# A minibinder against a phosphopantetheine transferase

Target, a phosphopantetheine–protein transferase from Eubacteriales: MKIYAVKIYPIDEQLFAQLLLCISDDEQERIKKFKKYDDALRGLTSKVLLRYIVSHLLEIQNNSICFGKNEYGKPYLMGVNDFHFNLSHSGDWVVCAVDSLPIGIDVERIHDVDLNLSKRFFAKEEHNYLESLDGYKRMEAFFELWTLKESYIKADGRGLAIPLNSFSFSFDEGNIQFKASDSSEKYYFKQYDIDPSYKLSVCARNTDFPEVITFLAFDELASLAKKYL

Starting binder, 84 residues: MTLRERGYTPLIYREGRKPKLSLYDRQGEEVPLRPSSEEELEEYVDELLEIILDGEALFIYPSDEDLPEDELREIIEDFLRSGQ

Here is the predicted structure of the unmutated complex.
Amino acid sequence: MKIYAVKIYPIDEQLFAQLLLCISDDEQERIKKFKKYDDALRGLTSKVLLRYIVSHLLEIQNNSICFGKNEYGKPYLMGVNDFHFNLSHSGDWVVCAVDSLPIGIDVERIHDVDLNLSKRFFAKEEHNYLESLDGYKRMEAFFELWTLKESYIKADGRGLAIPLNSFSFSFDEGNIQFKASDSSEKYYFKQYDIDPSYKLSVCARNTDFPEVITFLAFDELASLAKKYL
Amino acid sequence: MTLRERGYTPLIYREGRKPKLSLYDRQGEEVPLRPSSEEELEEYVDELLEIILDGEALFIYPSDEDLPEDELREIIEDFLRSGQ
């Protein structure tokens, strides 16, 4: 299992154009649909990061990389059965997790949310836990739970086919406890501290979580992409 | 009152491969938003789009992709025309 993180920042037009050449024509057309620079940069960085990881780990040429989507829209690598990935982004962060079995990752910037949303979407015990907190601690706990739930759904790959209140997380001495009424598969979870303003959760079917995330400086990723993609 | 001033939170999710929107009030109750005219529909589209682009929406989907503005507008229009 490997987990990568990139903190993005604005780049000049020449570098942006060079990175566009690292992704497919269809991917380039999609990036060009974004009106806002930050959205286009985030999308471009996500696709470049994924292509670098696939190319580097599997030792295949970039032009041989083909992606499909399952019936729920989860992307997968065509022609390789033992390589699973998942991407997420929020604010300035782009993250990718890879494993031999299905994996999910979610990153979220901490921001104000109405507590009554947790009453709607979370299990009762999770909502009660959030009600017991106040201020910034409550916002942190909301996104701890939210990113855990999203990582699970993304690892499963069926999206909202799984009700968010049909499973719950709790914390026991810093350990994540997962409870689901109908789980045929065993899932494991880890959270990582990439930035004080963000929450990041990973859901996997393997237990070999890295102790540290592989951080790529954005200029380092750009150099690697230009050299190898 | 704008939709933001009313405290509405958009949720973007997927039903199969199709992205969809639902809307929730401060009490966590689902809001059916029914424009009374094409002008009101356009106003609601712009207001919801601004909330989403400002990062005040929740997302549930298996893809990392941001949705381009034209796709977000289509999702919002489908929500507003569906009547729930």

The binder's strands lay against a largely hydrophobic target surface that included Leu117, Phe121, Trp146 and Leu160. An acidic binder loop and the following helix faced the target's basic Arg30, Lys33, Lys35 and Lys47.

All structures and binding outcomes here were computational predictions, and none came from an assay. Each trial made two replacements in the reference, the best binder up to that point.

## The third strand and adjoining loop

In trial 1, modeling suggested that with phenylalanine in place of Tyr61 and asparagine in place of Asp64, the binder retained its affinity. Either ring only grazed target Glu150 and Lys154. Asn64 traded contacts with target Leu87 and His89 for one with Ser88. The reference stayed.

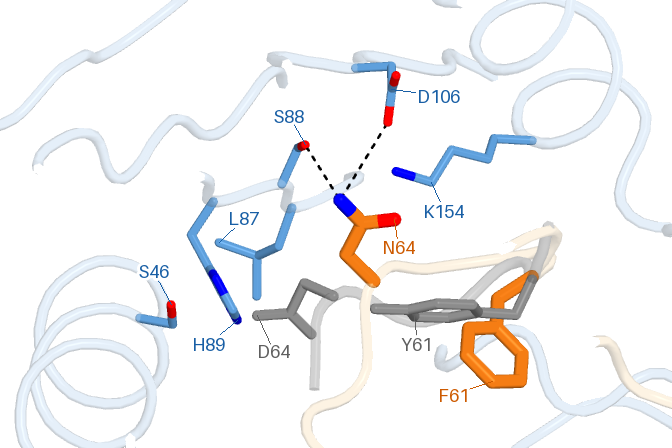
Asn64 and Phe61 near target Ser88, His89 and Lys154, with old side chains gray, new ones orange and target residues blue. The close-ups each come from a single predicted structure, whose polar contacts are dashed; the discussion ignores those that don't recur across predictions.

With methionine in place of Pro62 and aspartate in place of Glu69, predicted target engagement improved, and both were carried forward. Met62 had no steady contact in this model, and Asp69 lost the salt bridge to target Lys35. Binder Asp66 took over Glu65's bridge to target Lys47, but the contacts did not clearly explain the gain.

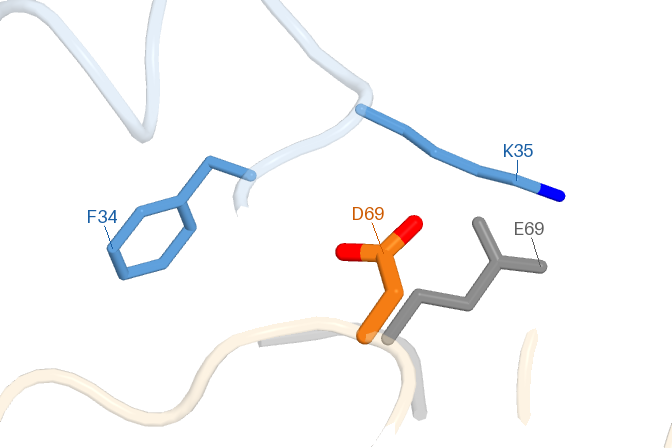
Aspartate in place of Glu69, beside target Phe34 and Lys35.

Predicted affinity after putting tyrosine in place of Phe59 and serine in place of Ile60 was higher, making this the reference. Tyr59 remained peripheral. Ser60 gave up contact with target Trp146 but still touched Leu160 and hydrogen-bonded to Glu150. Binder Leu11 now reached target Trp146, and Leu58 reached Phe142 and Phe143, so the smaller residue may have let the sheet settle closer.

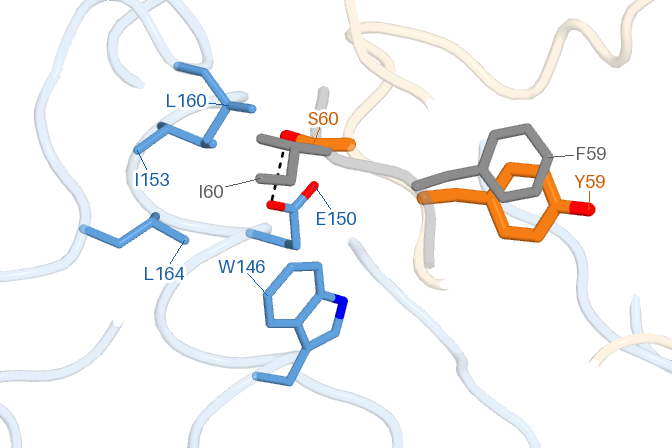
Ser60 and Tyr59 near target Trp146, Glu150 and Leu160.

## The first two strands

Modeling suggested that with phenylalanine in place of Thr9 and glutamine in place of Tyr24, the binder lost much affinity. Phe9 added target Val113 to the Leu117 contact. Gln24 still touched target Leu117, Arg120 and Phe121, even gaining a hydrogen bond to Arg120. A slim amide may have covered this patch less well than a ring, or Phe9 may have been too bulky.

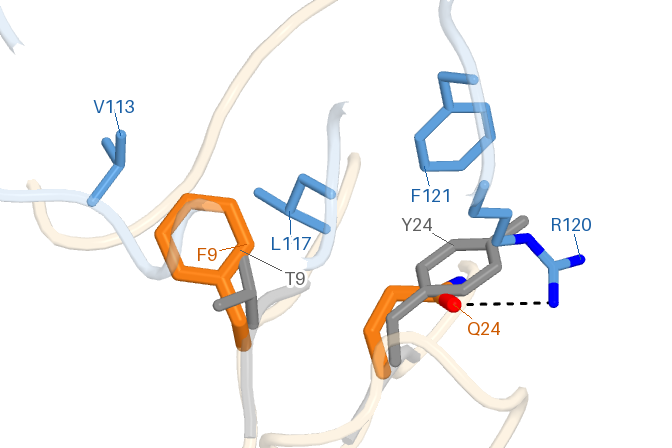
Gln24 and Phe9 against target Val113, Leu117, Arg120 and Phe121.

## Around the basic patch

With aspartate in place of Glu65 and proline in place of Glu71, predicted engagement fell. Position 65 exchanged salt bridges to target Arg30 and Lys69 for one to Lys47. Pro71 lost the other bridge to Arg30 and may also have disturbed its helix.

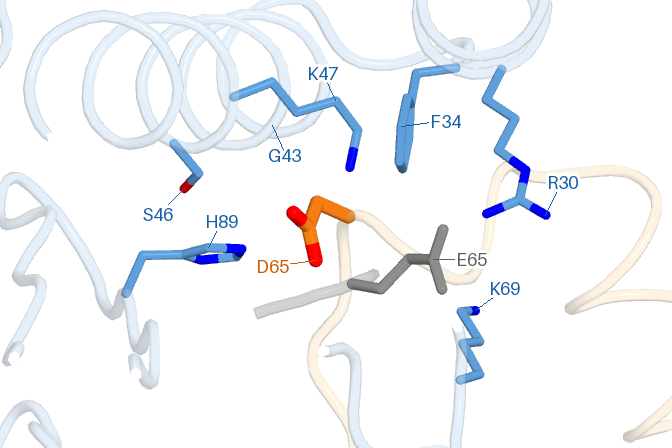
Aspartate in place of Glu65, near target Arg30, Lys47 and Lys69.

Predicted affinity after putting glutamate in place of Leu53 and aspartate in place of Glu65 rose, and both entered the reference. Glu53 kept leucine's contact with target Lys36 and added a salt bridge. Asp65 paired with target Lys69, while binder Asp64 gained a bridge to Lys47. Since Asp65 appeared in both trials, the contrast pointed to its partners, Pro71 and Glu53.

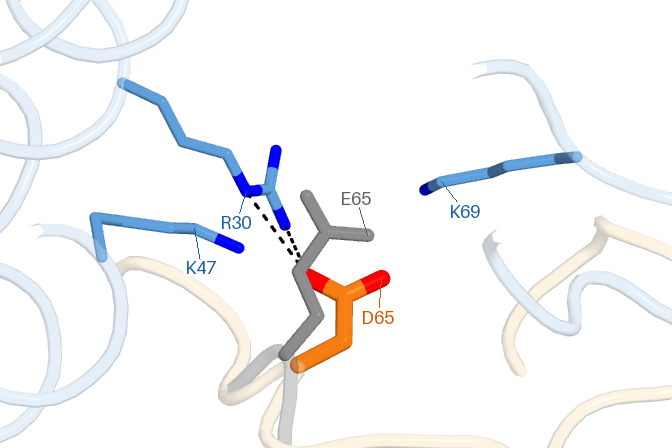
Aspartate in place of Glu65, with target Arg30, Lys47 and Lys69.

## The sheet and its flanks

Modeling suggested that with arginine in place of Leu11 and glutamate in place of Asp70, affinity dropped sharply. Position 70 had little contact in either form. Arg11 still touched target Phe121 but lost Trp146, and binder Leu58 left Phe142 and Phe143. A charge among these aromatic rings was the likely cost.

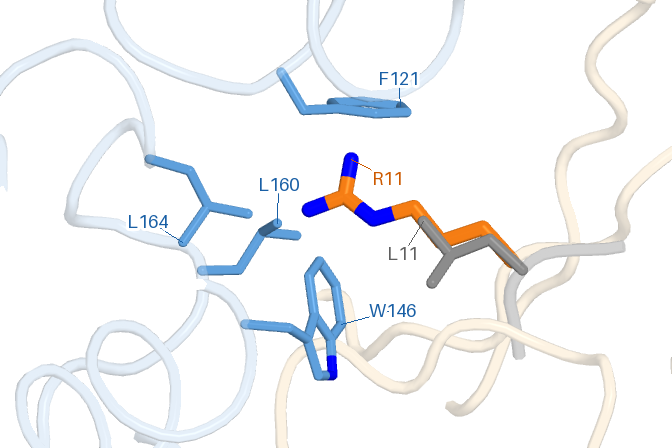
Arginine in place of Leu11, near target Phe121 and Trp146.

With alanine in place of Leu67 and aspartate in place of Glu71, predicted engagement was greatly reduced. The shorter Asp71 no longer bridged to target Arg30, and binder Asp66 lost its bridge to Arg42. Leu67 had only brushed the target, but may have supported the loop's shape.

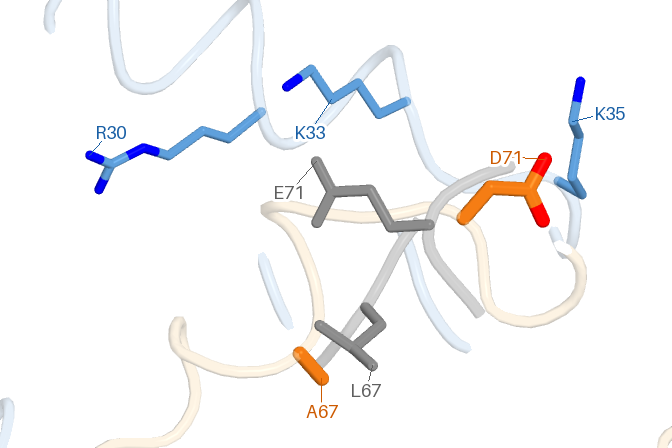
Asp71 and Ala67 near target Arg30, Lys33 and Lys35.

Predicted affinity after putting lysine in place of Arg26 and asparagine in place of Ser60 was lower. Position 26 kept its backbone hydrogen bond to target Asn116. Asn60 lost serine's bond to target Glu150 and its close contact with Leu160, suggesting that an amide fitted less well than a small hydroxyl.

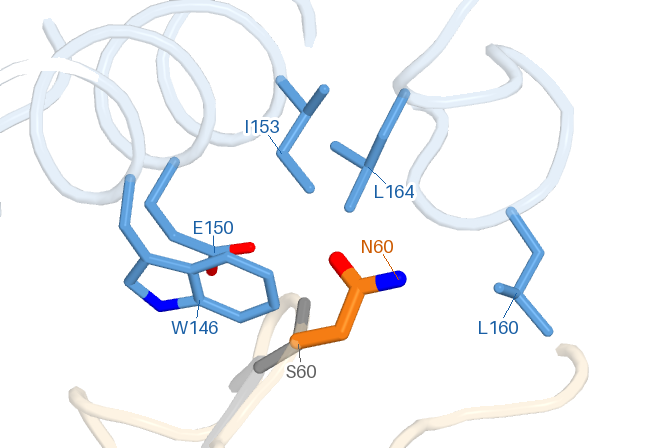
Asparagine in place of Ser60, near target Trp146, Glu150 and Leu160.

Modeling suggested that with valine in place of Ala57 and aspartate in place of Leu58, the binder lost much of its affinity. Position 57 had scarcely touched the target. Leu58 had nestled against target Phe142, Phe143 and Trp146, whereas Asp58 sat beside Glu108, probably replacing hydrophobic burial with charge repulsion.

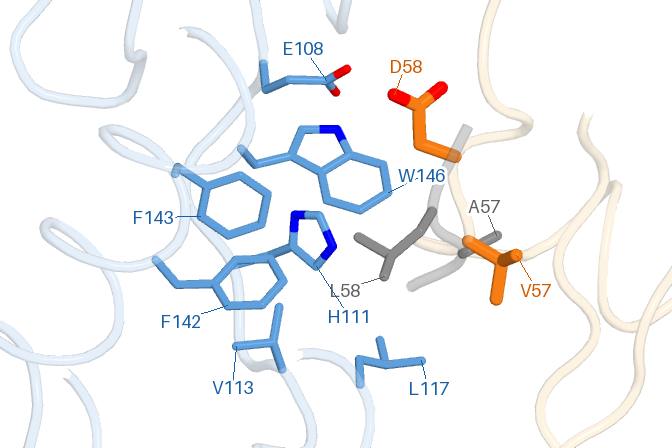
Asp58 and Val57 near target Glu108, Phe142, Phe143 and Trp146.

With tryptophan in place of Tyr24 and aspartate in place of Glu30, predicted engagement declined. Asp30 preserved the salt bridge to target Arg120. Trp24 lost contact with that arginine, and binder Leu11 lost target Phe121, perhaps crowded by the larger ring.

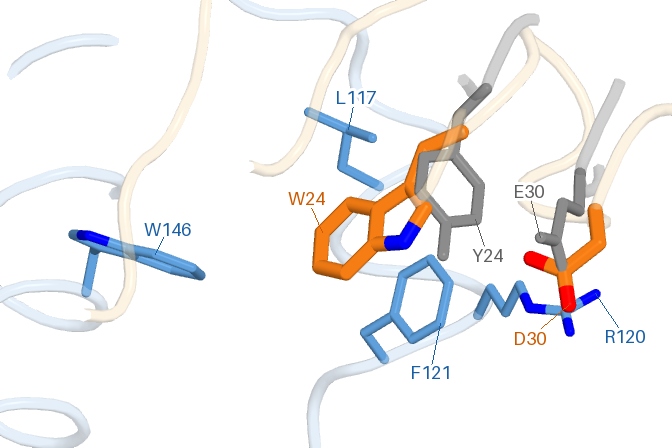
Trp24 and Asp30 near target Leu117, Arg120 and Phe121.

## Loops and rim

Predicted affinity after putting valine in place of Gly16 and aspartate in place of Met62 was far lower. In the current reference, Met62 lay among target Gly73, Lys74, Lys154, Gly157 and Gly159, with a backbone hydrogen bond to Asn86. Asp62 merely grazed Lys154, probably leaving that space unfilled. Val16 had little contact but could have strained its loop.

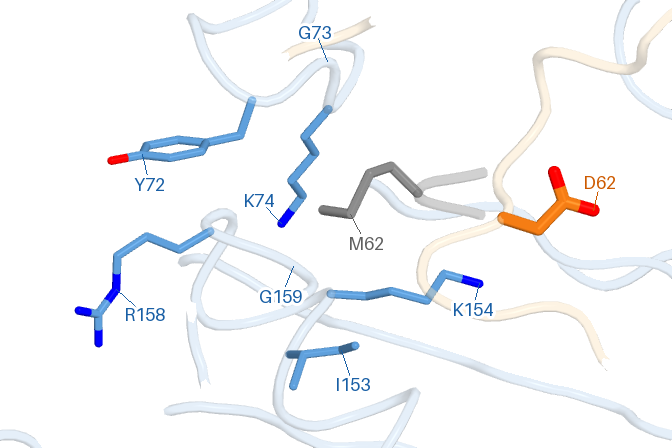
Aspartate in place of Met62, near target Gly73, Lys74 and Lys154.

Modeling suggested that with serine in place of Glu56 and histidine in place of Asp69, affinity was about the same, so the reference stayed. Position 56 remained marginal. His69 kept contact with target Lys35 and removed a like-charge approach to Asp39, while binder Asp64 lost its hydrogen bond to target Ser46.

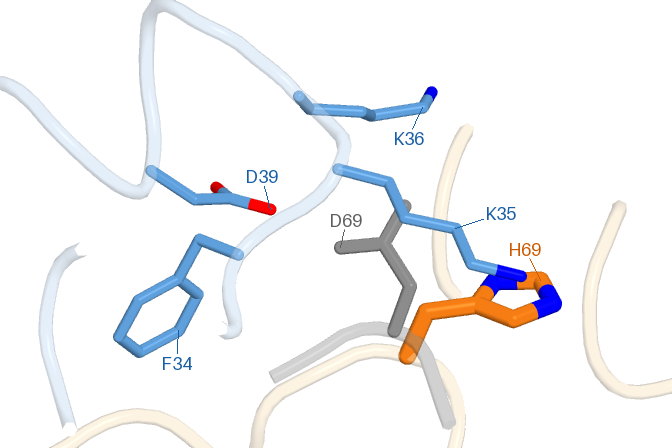
Histidine in place of Asp69, beside target Lys35 and Asp39.

With alanine in place of Leu11 and lysine in place of Arg17, predicted engagement fell steeply. Ala11 reached neither target Phe121 nor Trp146. Lys17 kept arginine's charge but lost its hydrogen bond to the backbone of target Lys69. Either loss could have mattered.

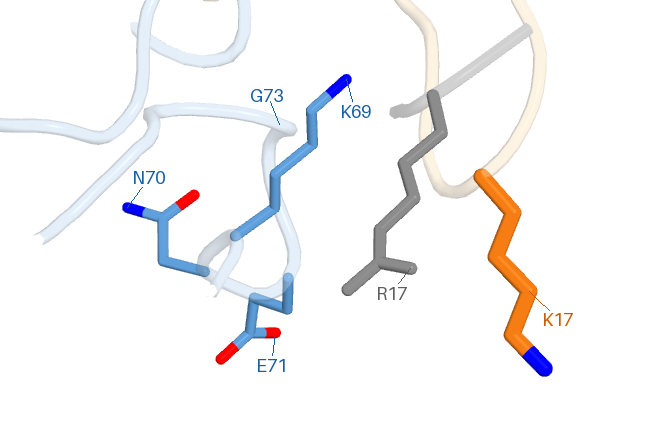
Lysine in place of Arg17, near target Lys69 and Asn70.

Predicted affinity after putting glutamate in place of Thr9 and phenylalanine in place of Leu67 was much reduced. Both positions kept their contacts, so the cause was unclear. Glu9 did put a charge against target Leu117, and the bond from binder Met62 to target Asn86 disappeared.

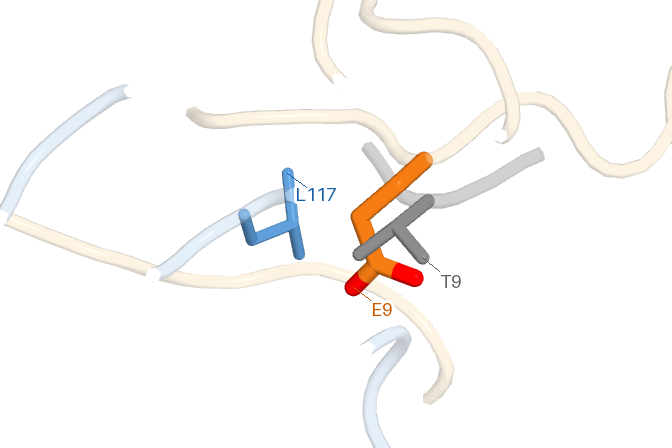
Glutamate in place of Thr9, beside target Leu117.

Modeling suggested that with arginine in place of Glu30 and leucine in place of Asp69, the binder roughly held its affinity, and the reference was kept. Arg30 forfeited the salt bridge to target Arg120, and Leu69 only skimmed target Lys35. Both positions therefore seemed tolerant.

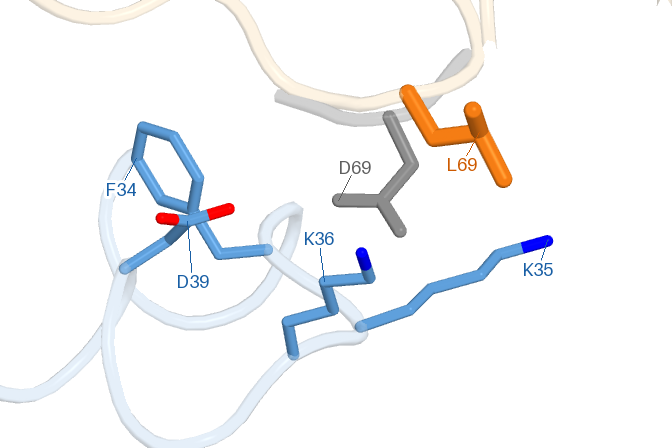
Leucine in place of Asp69, near target Lys35 and Asp39.

## Along the third strand

With histidine in place of Ala57 and glutamine in place of Leu58, predicted engagement was far weaker. His57 brushed target Glu108, Gln58 made no steady contact, and the binder shifted on the target. Even an uncharged polar residue seemed a poor match for the aromatic cluster.

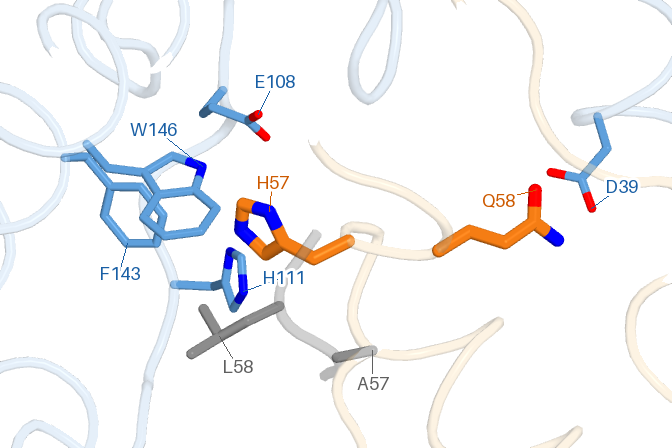
Gln58 and His57 near target Glu108, Phe143 and Trp146, with the old binder overlaid on the new pose.

Predicted affinity after putting aspartate in place of both Ser60 and Ser63 was much lower. Asp63 gained a salt bridge to target Lys69. Asp60, however, set a negative charge beside target Glu150, where serine had hydrogen-bonded, and repulsion plausibly outweighed the new bridge.

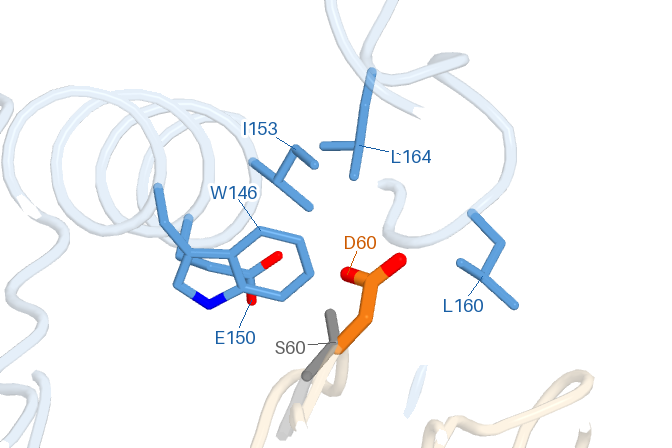
Aspartate in place of Ser60, near target Glu150 and Leu160.

## What the target wants

The best design came from trial 6 and carried Glu53, Tyr59, Ser60, Met62, Asp65 and Asp69. It was predicted to bind far better than the start, with a confidently modeled interface.

Final binder: MTLRERGYTPLIYREGRKPKLSLYDRQGEEVPLRPSSEEELEEYVDELLEIIEDGEALYSYMSDDDLPDDELREIIEDFLRSGQ

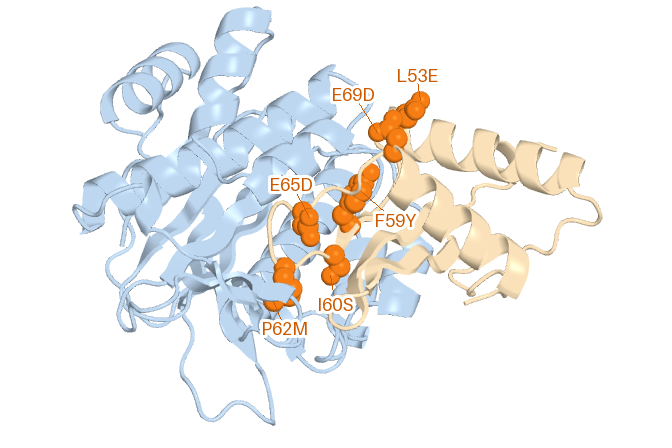
The whole final complex, with the target pale blue, the binder pale orange and side chains differing from the start as orange spheres.

Because replacements came in pairs, individual roles remained inferences. The predictions favored leucines at binder positions 11 and 58 against target Phe121, Phe142, Phe143 and Trp146, bordered by Thr9 and Tyr24 over target Leu117. They favored a small hydroxyl at 60 for target Glu150, a long nonpolar side chain at 62, and Arg17 reaching the backbone of target Lys69.

On the basic side, they favored acids at binder positions 53, 65 and 71, facing target Lys36, Lys69 and Arg30, with Leu67 retained and the aspartates at 64 and 66 pairing with target Lys47 and Arg42. Binder positions 30, 56 and 69 appeared permissive. The predictions argued against polar or undersized residues in the aromatic cluster, acids near target Glu108 or Glu150, and shortening or removing the binder's Glu71 side chain.